# Designing a minibinder for UDP-glycosyltransferase 83A1

The starting design is a 64-residue minibinder that lays a strand along the edge of a target sheet and rests its second helix on an adjoining, largely hydrophobic surface. The target is UDP-glycosyltransferase 83A1 from Pentapetalae, possibly a single domain of it. All structures and outcomes here are computed predictions, not assay results.

Target: MEHQLASQESRPHVLAVPFPAQGHVMPLMKLCQKIANRGIKVTFVNAEHIHAKLLVAMSDEDKKQHCIELTSIPDGLQTEEDRKKGLVESLRRTYPRNLTRLIEKINFENSDEKISCVIADTPLIGLIHDVPQKMGAELVAFQFGAAADIALVLQIPKLIQDGSLDTNGFAMKSDLISLSNEIPEWRRK

Starting design: ELNFIFIFFLFSFDKDEEDLKRLEEEIFEEIEEKGYSPAAIEILKILLEVFKEETEELQKLRKD

Computed backbone of the complex, before any changes:
């Protein structure tokens, strides 16, 4: 029995973190449904106000059939007006700490299904990329978008490795337009 | 110490079959080179399977 339990400590468990804005949640949720159907445990983390809206929109049958654990963290803001003005800066302040605490709680409560991987929307990568490393999990950036964005997204690991893209998050948030304006210059590094 | 970031791209637009195969090969090579944990390798392989399925479904919706 103990030997069997020890072998289950490597069970795949994904923490999925969409950028908390309209248009980001459902593409990542669809990916998560597909990987959960293949036996991977998934915990899906929304900002609290989005989490509440999602629960209201789900039918009772969808809630019963759901293979994904839904949870939430605060984004540090109270109103949509505040979010229009300062969401990214509030996420920079709140998400690293809140995600760290969440992962610690999950890993303590589920020692045989610890978080092995964090899948996060690309705009969050610059804000939170140290959290998976600190917690011993791999980081996967999720990008949903047009084909023209692929070249920029594929360069993110090299830009972080080279120190050209830091934890500032501005490049990731103002994101594809800002990076596309700089593409010719970064190619000469 | 650098983060290992693997980028999964869920494509909603046209993709060349040859480009998709190159991407798959690069991802598979990275999995072998980077020494990911067994749990992470399982997750990454399943992400590749999903990626291929979504790409095939999108290609079926296109007319050539």

Mutations always refer to the binder. Each design is compared with the parent sequence, the best so far.

## Design 1

Problem: What does L2Y+N3R+I43Q+I46E do?

Solution: The modelled interaction gets weaker, with no reliable pose. In the parent, I43 packs against target P12, V14, I40 and C117, and I46 against target I35, R38 and I40. Polar replacements may suit this greasy patch poorly, though no mutation is isolated.

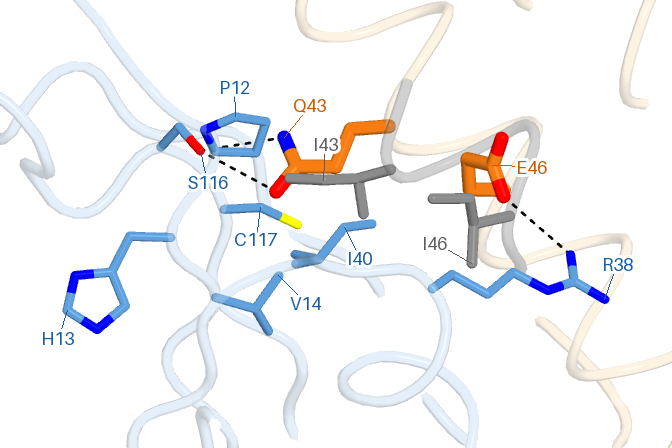
I43Q and I46E near target P12, V14, R38 and I40, with old side chains gray, new ones orange and target residues blue. Only one of the repeated predictions is pictured each time, with dashes for its possible hydrogen bonds; the description keeps to bonds found in a majority of the models.

## Design 2

Problem: How does F9N fare?

Solution: Predicted binding is about the same. The pose shifts, and ring packing against target Q143 and I150 gives way to a hydrogen bond with the target's G145 backbone, perhaps an even trade.

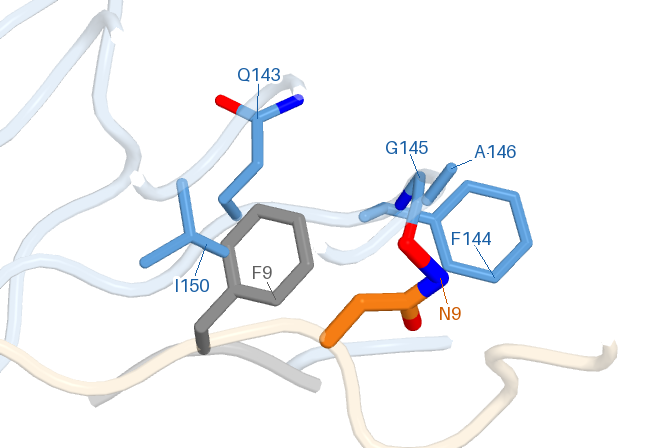
F9N near target Q143, G145 and I150.

## Design 3

Problem: What follows from F4L+K15M+L47F+E54N?

Solution: The calculation disfavors it and finds no dependable pose. A ring may crowd the site L47 fills among target L31, I119 and V140, while asparagine cannot keep E54's salt bridge to target K34. Either could contribute.

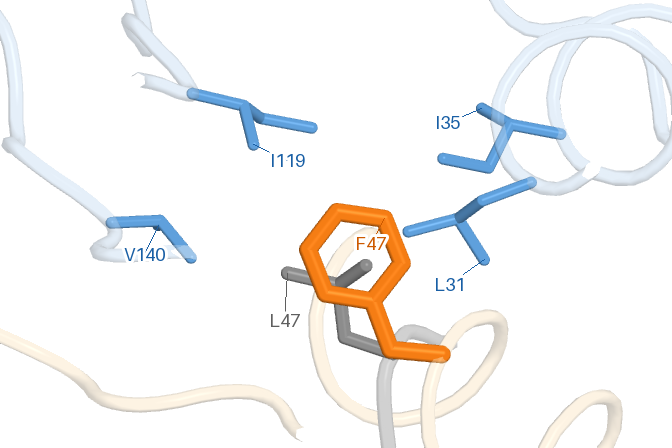
L47F near target L31, I119 and V140.

## Design 4

Problem: Does N3A matter?

Solution: The calculation is essentially indifferent. Alanine loses N3's contact with target Q133 as the pose shifts, suggesting that contact is dispensable.

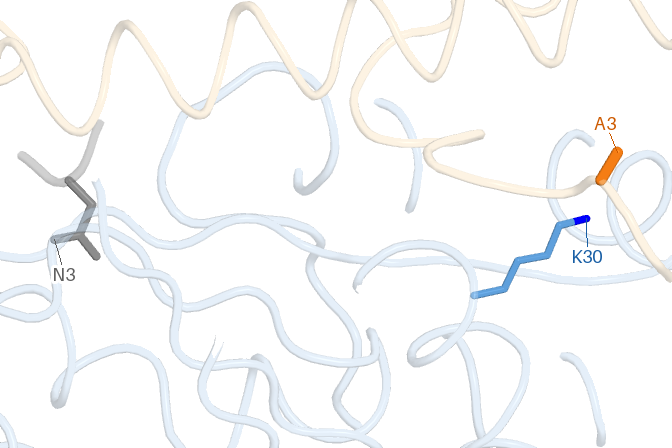
N3A near target K30, with the old binder overlaid on the new pose.

## Design 5

Problem: What happens with I5V?

Solution: The modelled interaction holds level. I5 packs against target L139, whereas V5, in a shifted pose, makes backbone hydrogen bonds with target L139 and A141. Both side chains are beta-branched and suit a strand.

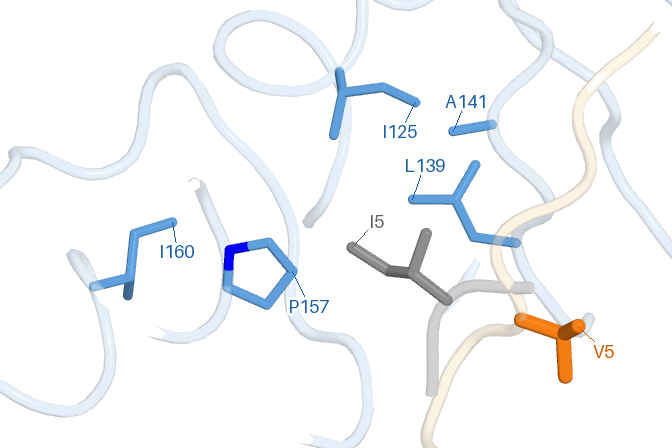
I5V near target L139 and A141.

## Design 6

Problem: What about E1D?

Solution: Little change is expected. The pose shifts, and the backbone hydrogen bond to target Q133 fades to a glancing contact, so this terminus probably contributes little.

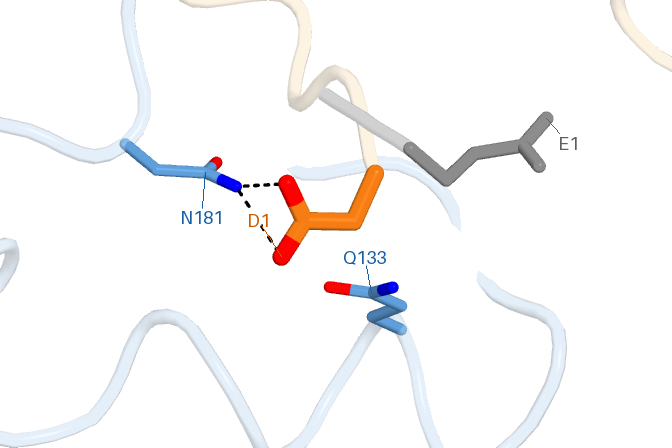
E1D near target Q133 and N181.

## Design 7

Problem: How is S12A+E42Q+I43E+L44F judged?

Solution: It is expected to hurt, and no trustworthy pose emerges. Glutamate would bring a charge to I43's hydrophobic site around target V14 and I40. As in design 1, losing I43 is a suspect, but the accompanying mutations prevent a verdict.

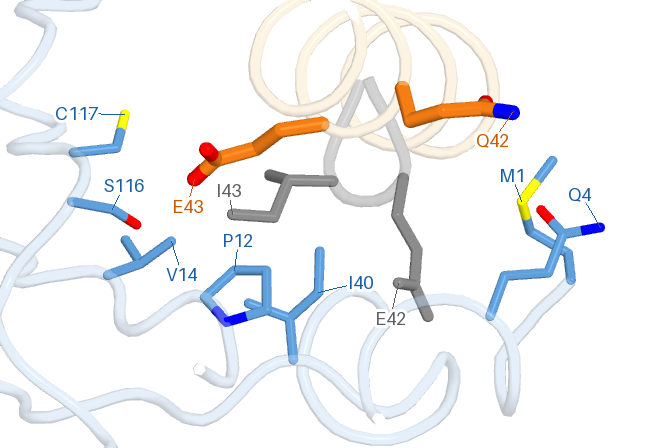
I43E and E42Q near target P12, V14, I40 and C117.

## Design 8

Problem: What comes of F13Y+E53R?

Solution: Predicted binding weakens, leaving the pose uncertain. F13 only grazes target A147, but E53 forms a salt bridge with target R38. Reversing that charge could create repulsion, although it is not tested alone.

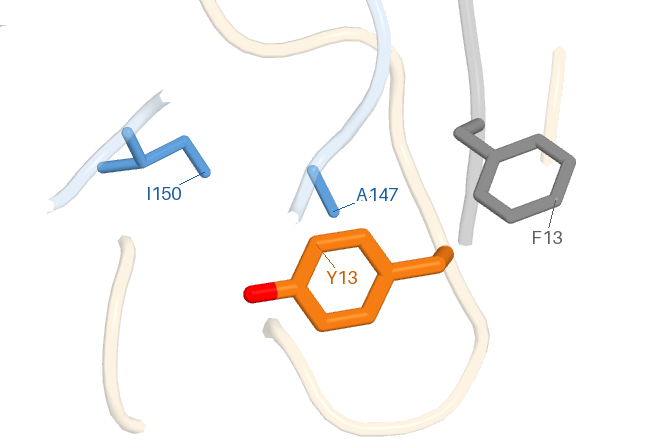
F13Y near target A147 and I150, with the variant overlaid on the earlier pose.

## Design 9

Problem: Does L2I make a difference?

Solution: The predicted effect is negligible. L2 skims target Q133 and I160, and I2 skims only Q133 in a shifted pose. Such light contact probably leaves little to distinguish the isomers.

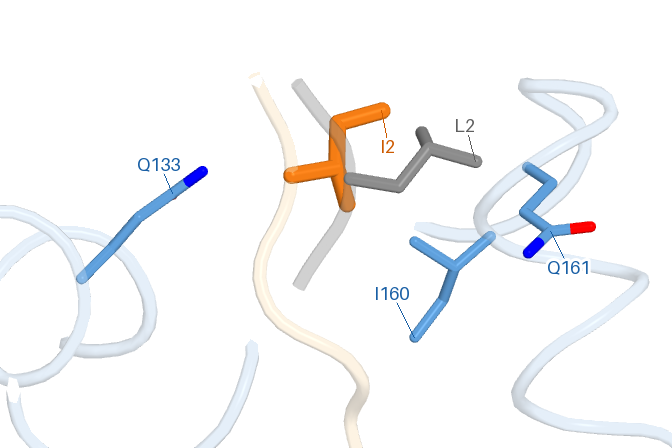
L2I near target Q133, I160 and Q161.

## Design 10

Problem: What does the larger ring of F11W do?

Solution: Modelled binding stays about even. Packing moves from target A147 and I150 to K30 and A146, with a hydrogen bond to the target's G145 backbone. The new contacts seem merely to replace the old.

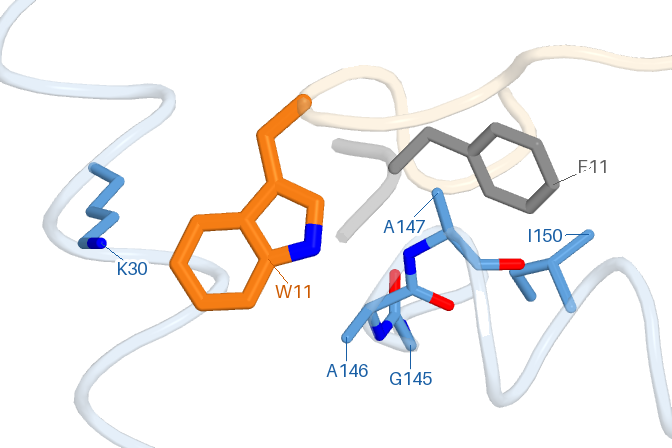
F11W near target K30, G145, A146, A147 and I150.

## Design 11

Problem: And F4W?

Solution: The calculation shows no real preference. F4 brushes target E138 and L139, and after a shift in pose W4 brushes only L139, leaving its extra surface largely unused.

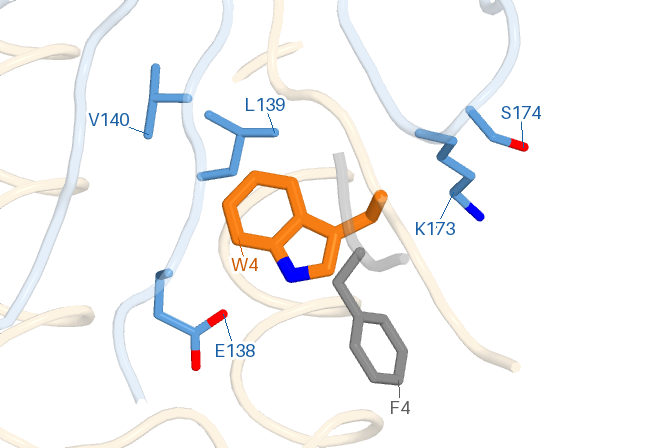
F4W near target E138 and L139, with the old binder overlaid on the new pose.

## Design 12

Problem: What does V50I change?

Solution: The modelled interaction gets stronger. Isoleucine keeps valine's contacts with target L31 and K34 and reaches I35, which binder L47 now also touches. The extra carbon probably fills spare room, outweighing binder F11's lost contact with target I150. This becomes the parent sequence.

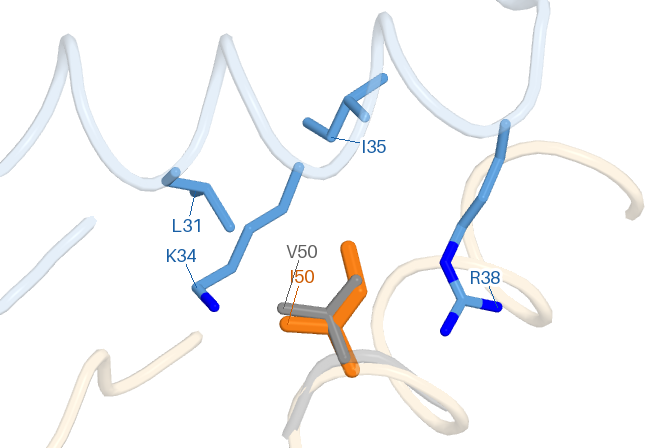
V50I near target L31, K34, I35 and R38.

## Design 13

Problem: How does L2M+F9Y+A39F+E49S perform?

Solution: It is disfavored by the calculation, with no credible pose. Serine gives up E49's salt bridge to target R38, and phenylalanine may be too bulky where A39 meets target P12. The cause remains unresolved.

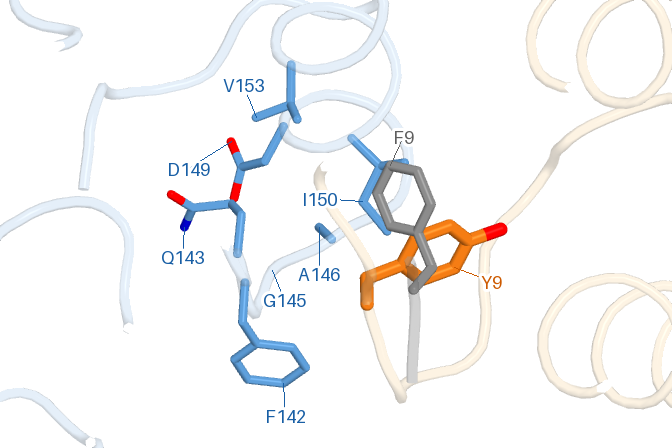
F9Y near target Q143, I150 and V153.

## Design 14

Problem: What results from F6V+F8P+E42R+I46T?

Solution: The combination is expected to help. F6 and F8 previously paired with the target strand through their backbones. In the shifted pose, V6 packs against target I156 and P157, P8 against target V153, and binder F4 against target I125, L139 and A141. Proline lacks a backbone NH and may encourage a different strand register.

R42 and T46 keep their predecessors' contacts, with target P12 and with target R38 and I40 respectively. No single mutation can take the credit, and all four enter the parent sequence.

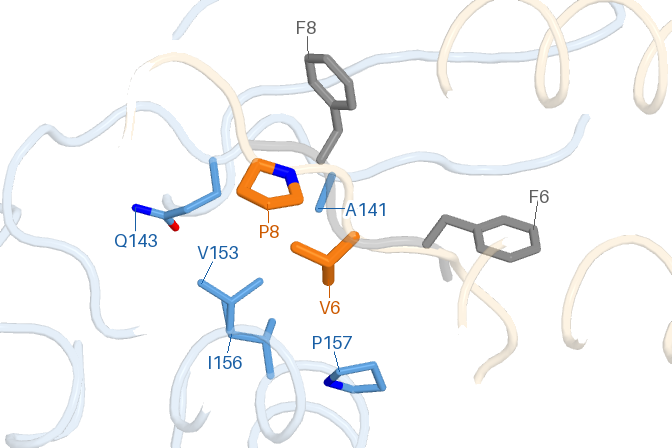
F6V and F8P near target V153, I156 and P157, with the old binder overlaid on the new pose.

## Design 15

Problem: What is the effect of V6M+I50T?

Solution: Predicted binding hardly moves, although the pose is different. M6 loses valine's contacts with target I156 and P157, and T50 keeps target K34 and I35 but loses L31 and R38. These losses do not explain the level outcome.

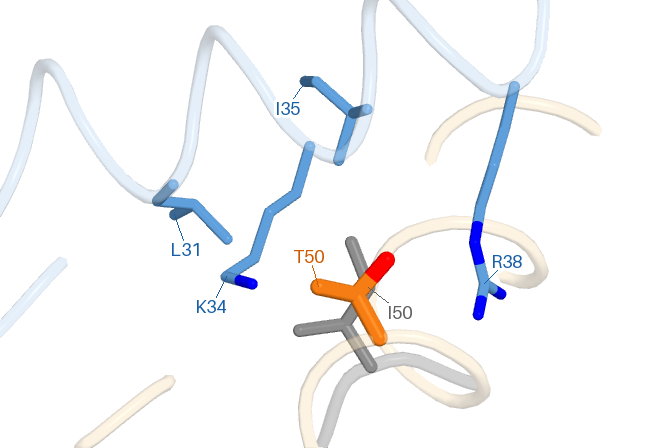
I50T near target L31, K34, I35 and R38.

## Design 16

Problem: Where does A39Q+E53D lead?

Solution: The modelled interaction is much as before. Q39 still packs against target P12, and D53 retains the salt bridge to target R38, suggesting that charge matters more than length there.

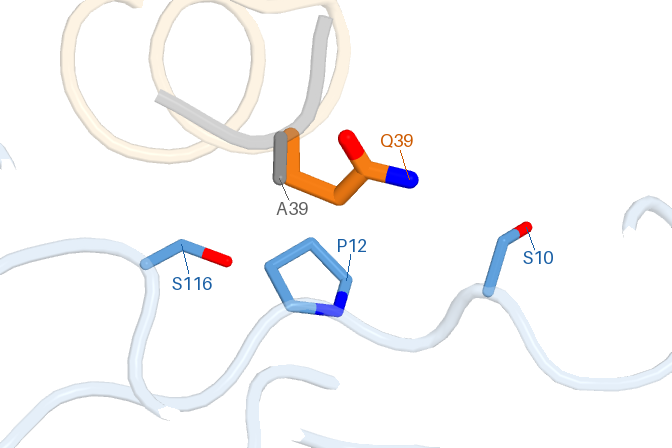
A39Q near target S10, P12 and S116.

## Design 17

Problem: What does E1L+I7W bring?

Solution: The modelled interaction weakens. Position 1 has little contact either way. I7 packs against target V140 and pairs with the A141 and Q143 backbone, whereas W7 packs against target L31 and F142 and loses the Q143 bond. Binder L2 and V6 also lose packing, so the bulky ring may be unseating the strand.

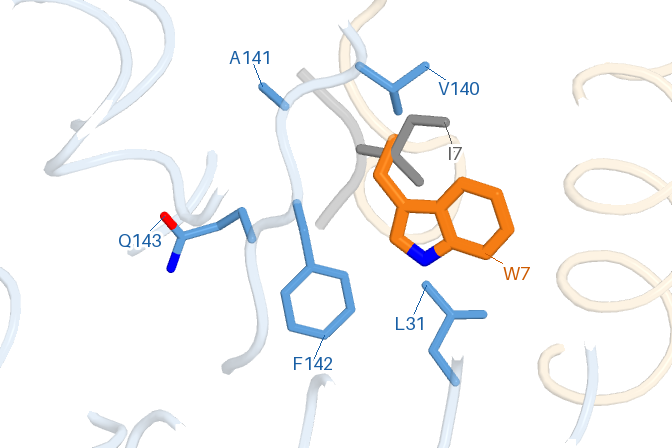
I7W near target L31, V140, A141, F142 and Q143.

## Design 18

Problem: How does E30Y+Y36R compare?

Solution: The calculation strongly favors it. R36 preserves tyrosine's packing against target E138 and adds a salt bridge. E30 has no steady contact, and Y30 only grazes target E138 and L139. Binder I5 and L10 gain packing against target V140 and P27 respectively. Charge pairing is a plausible cause, though neither mutation is isolated. Both are kept.

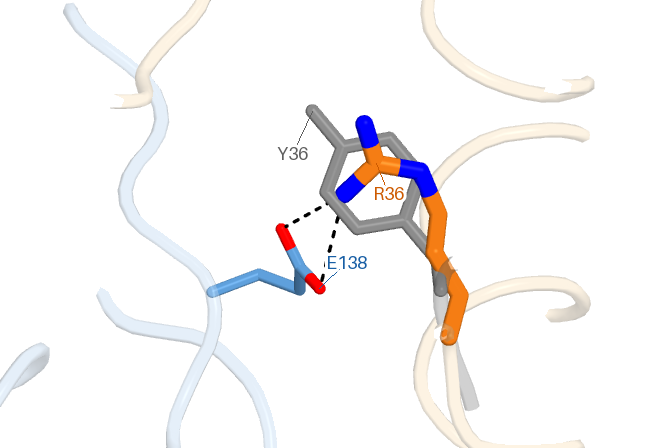
Y36R near target E138.

## What the target asks of a binder

Design 18 is the best overall, with a confidently modelled interface and far stronger predicted binding than the start. It carries F6V+F8P+E30Y+Y36R+E42R+I46T+V50I.

Final design: ELNFIVIPFLFSFDKDEEDLKRLEEEIFEYIEEKGRSPAAIRILKTLLEIFKEETEELQKLRKD

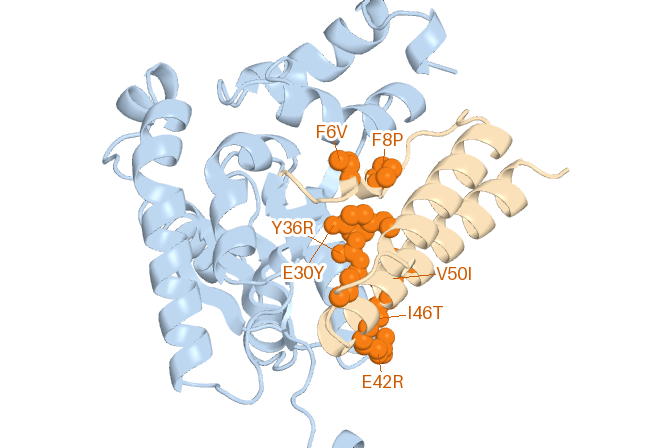
The final complex, with the target pale blue, the binder pale orange and side chains that differ from the start as orange spheres.

The predictions favor a binder strand whose I5, I7 and F9 pair with the backbone of target L139, A141 and Q143. Binder F4, V6 and P8 provide nonpolar cover around target I125, V153 and P157, while binder L23 meets target I150 and L154.

On the second helix, they favor aliphatic side chains at 43, 47 and 50, facing the surface around target V14, L31 and I35. Complementary charges border it: binder R36 for target E138, an acid at 53 for target R38, and binder E54 for target K34.

Polar residues at binder position 43, large rings at 7 or 47, and a positive charge at 53 appear only in disfavored combinations, so they are best avoided, though none is tested alone.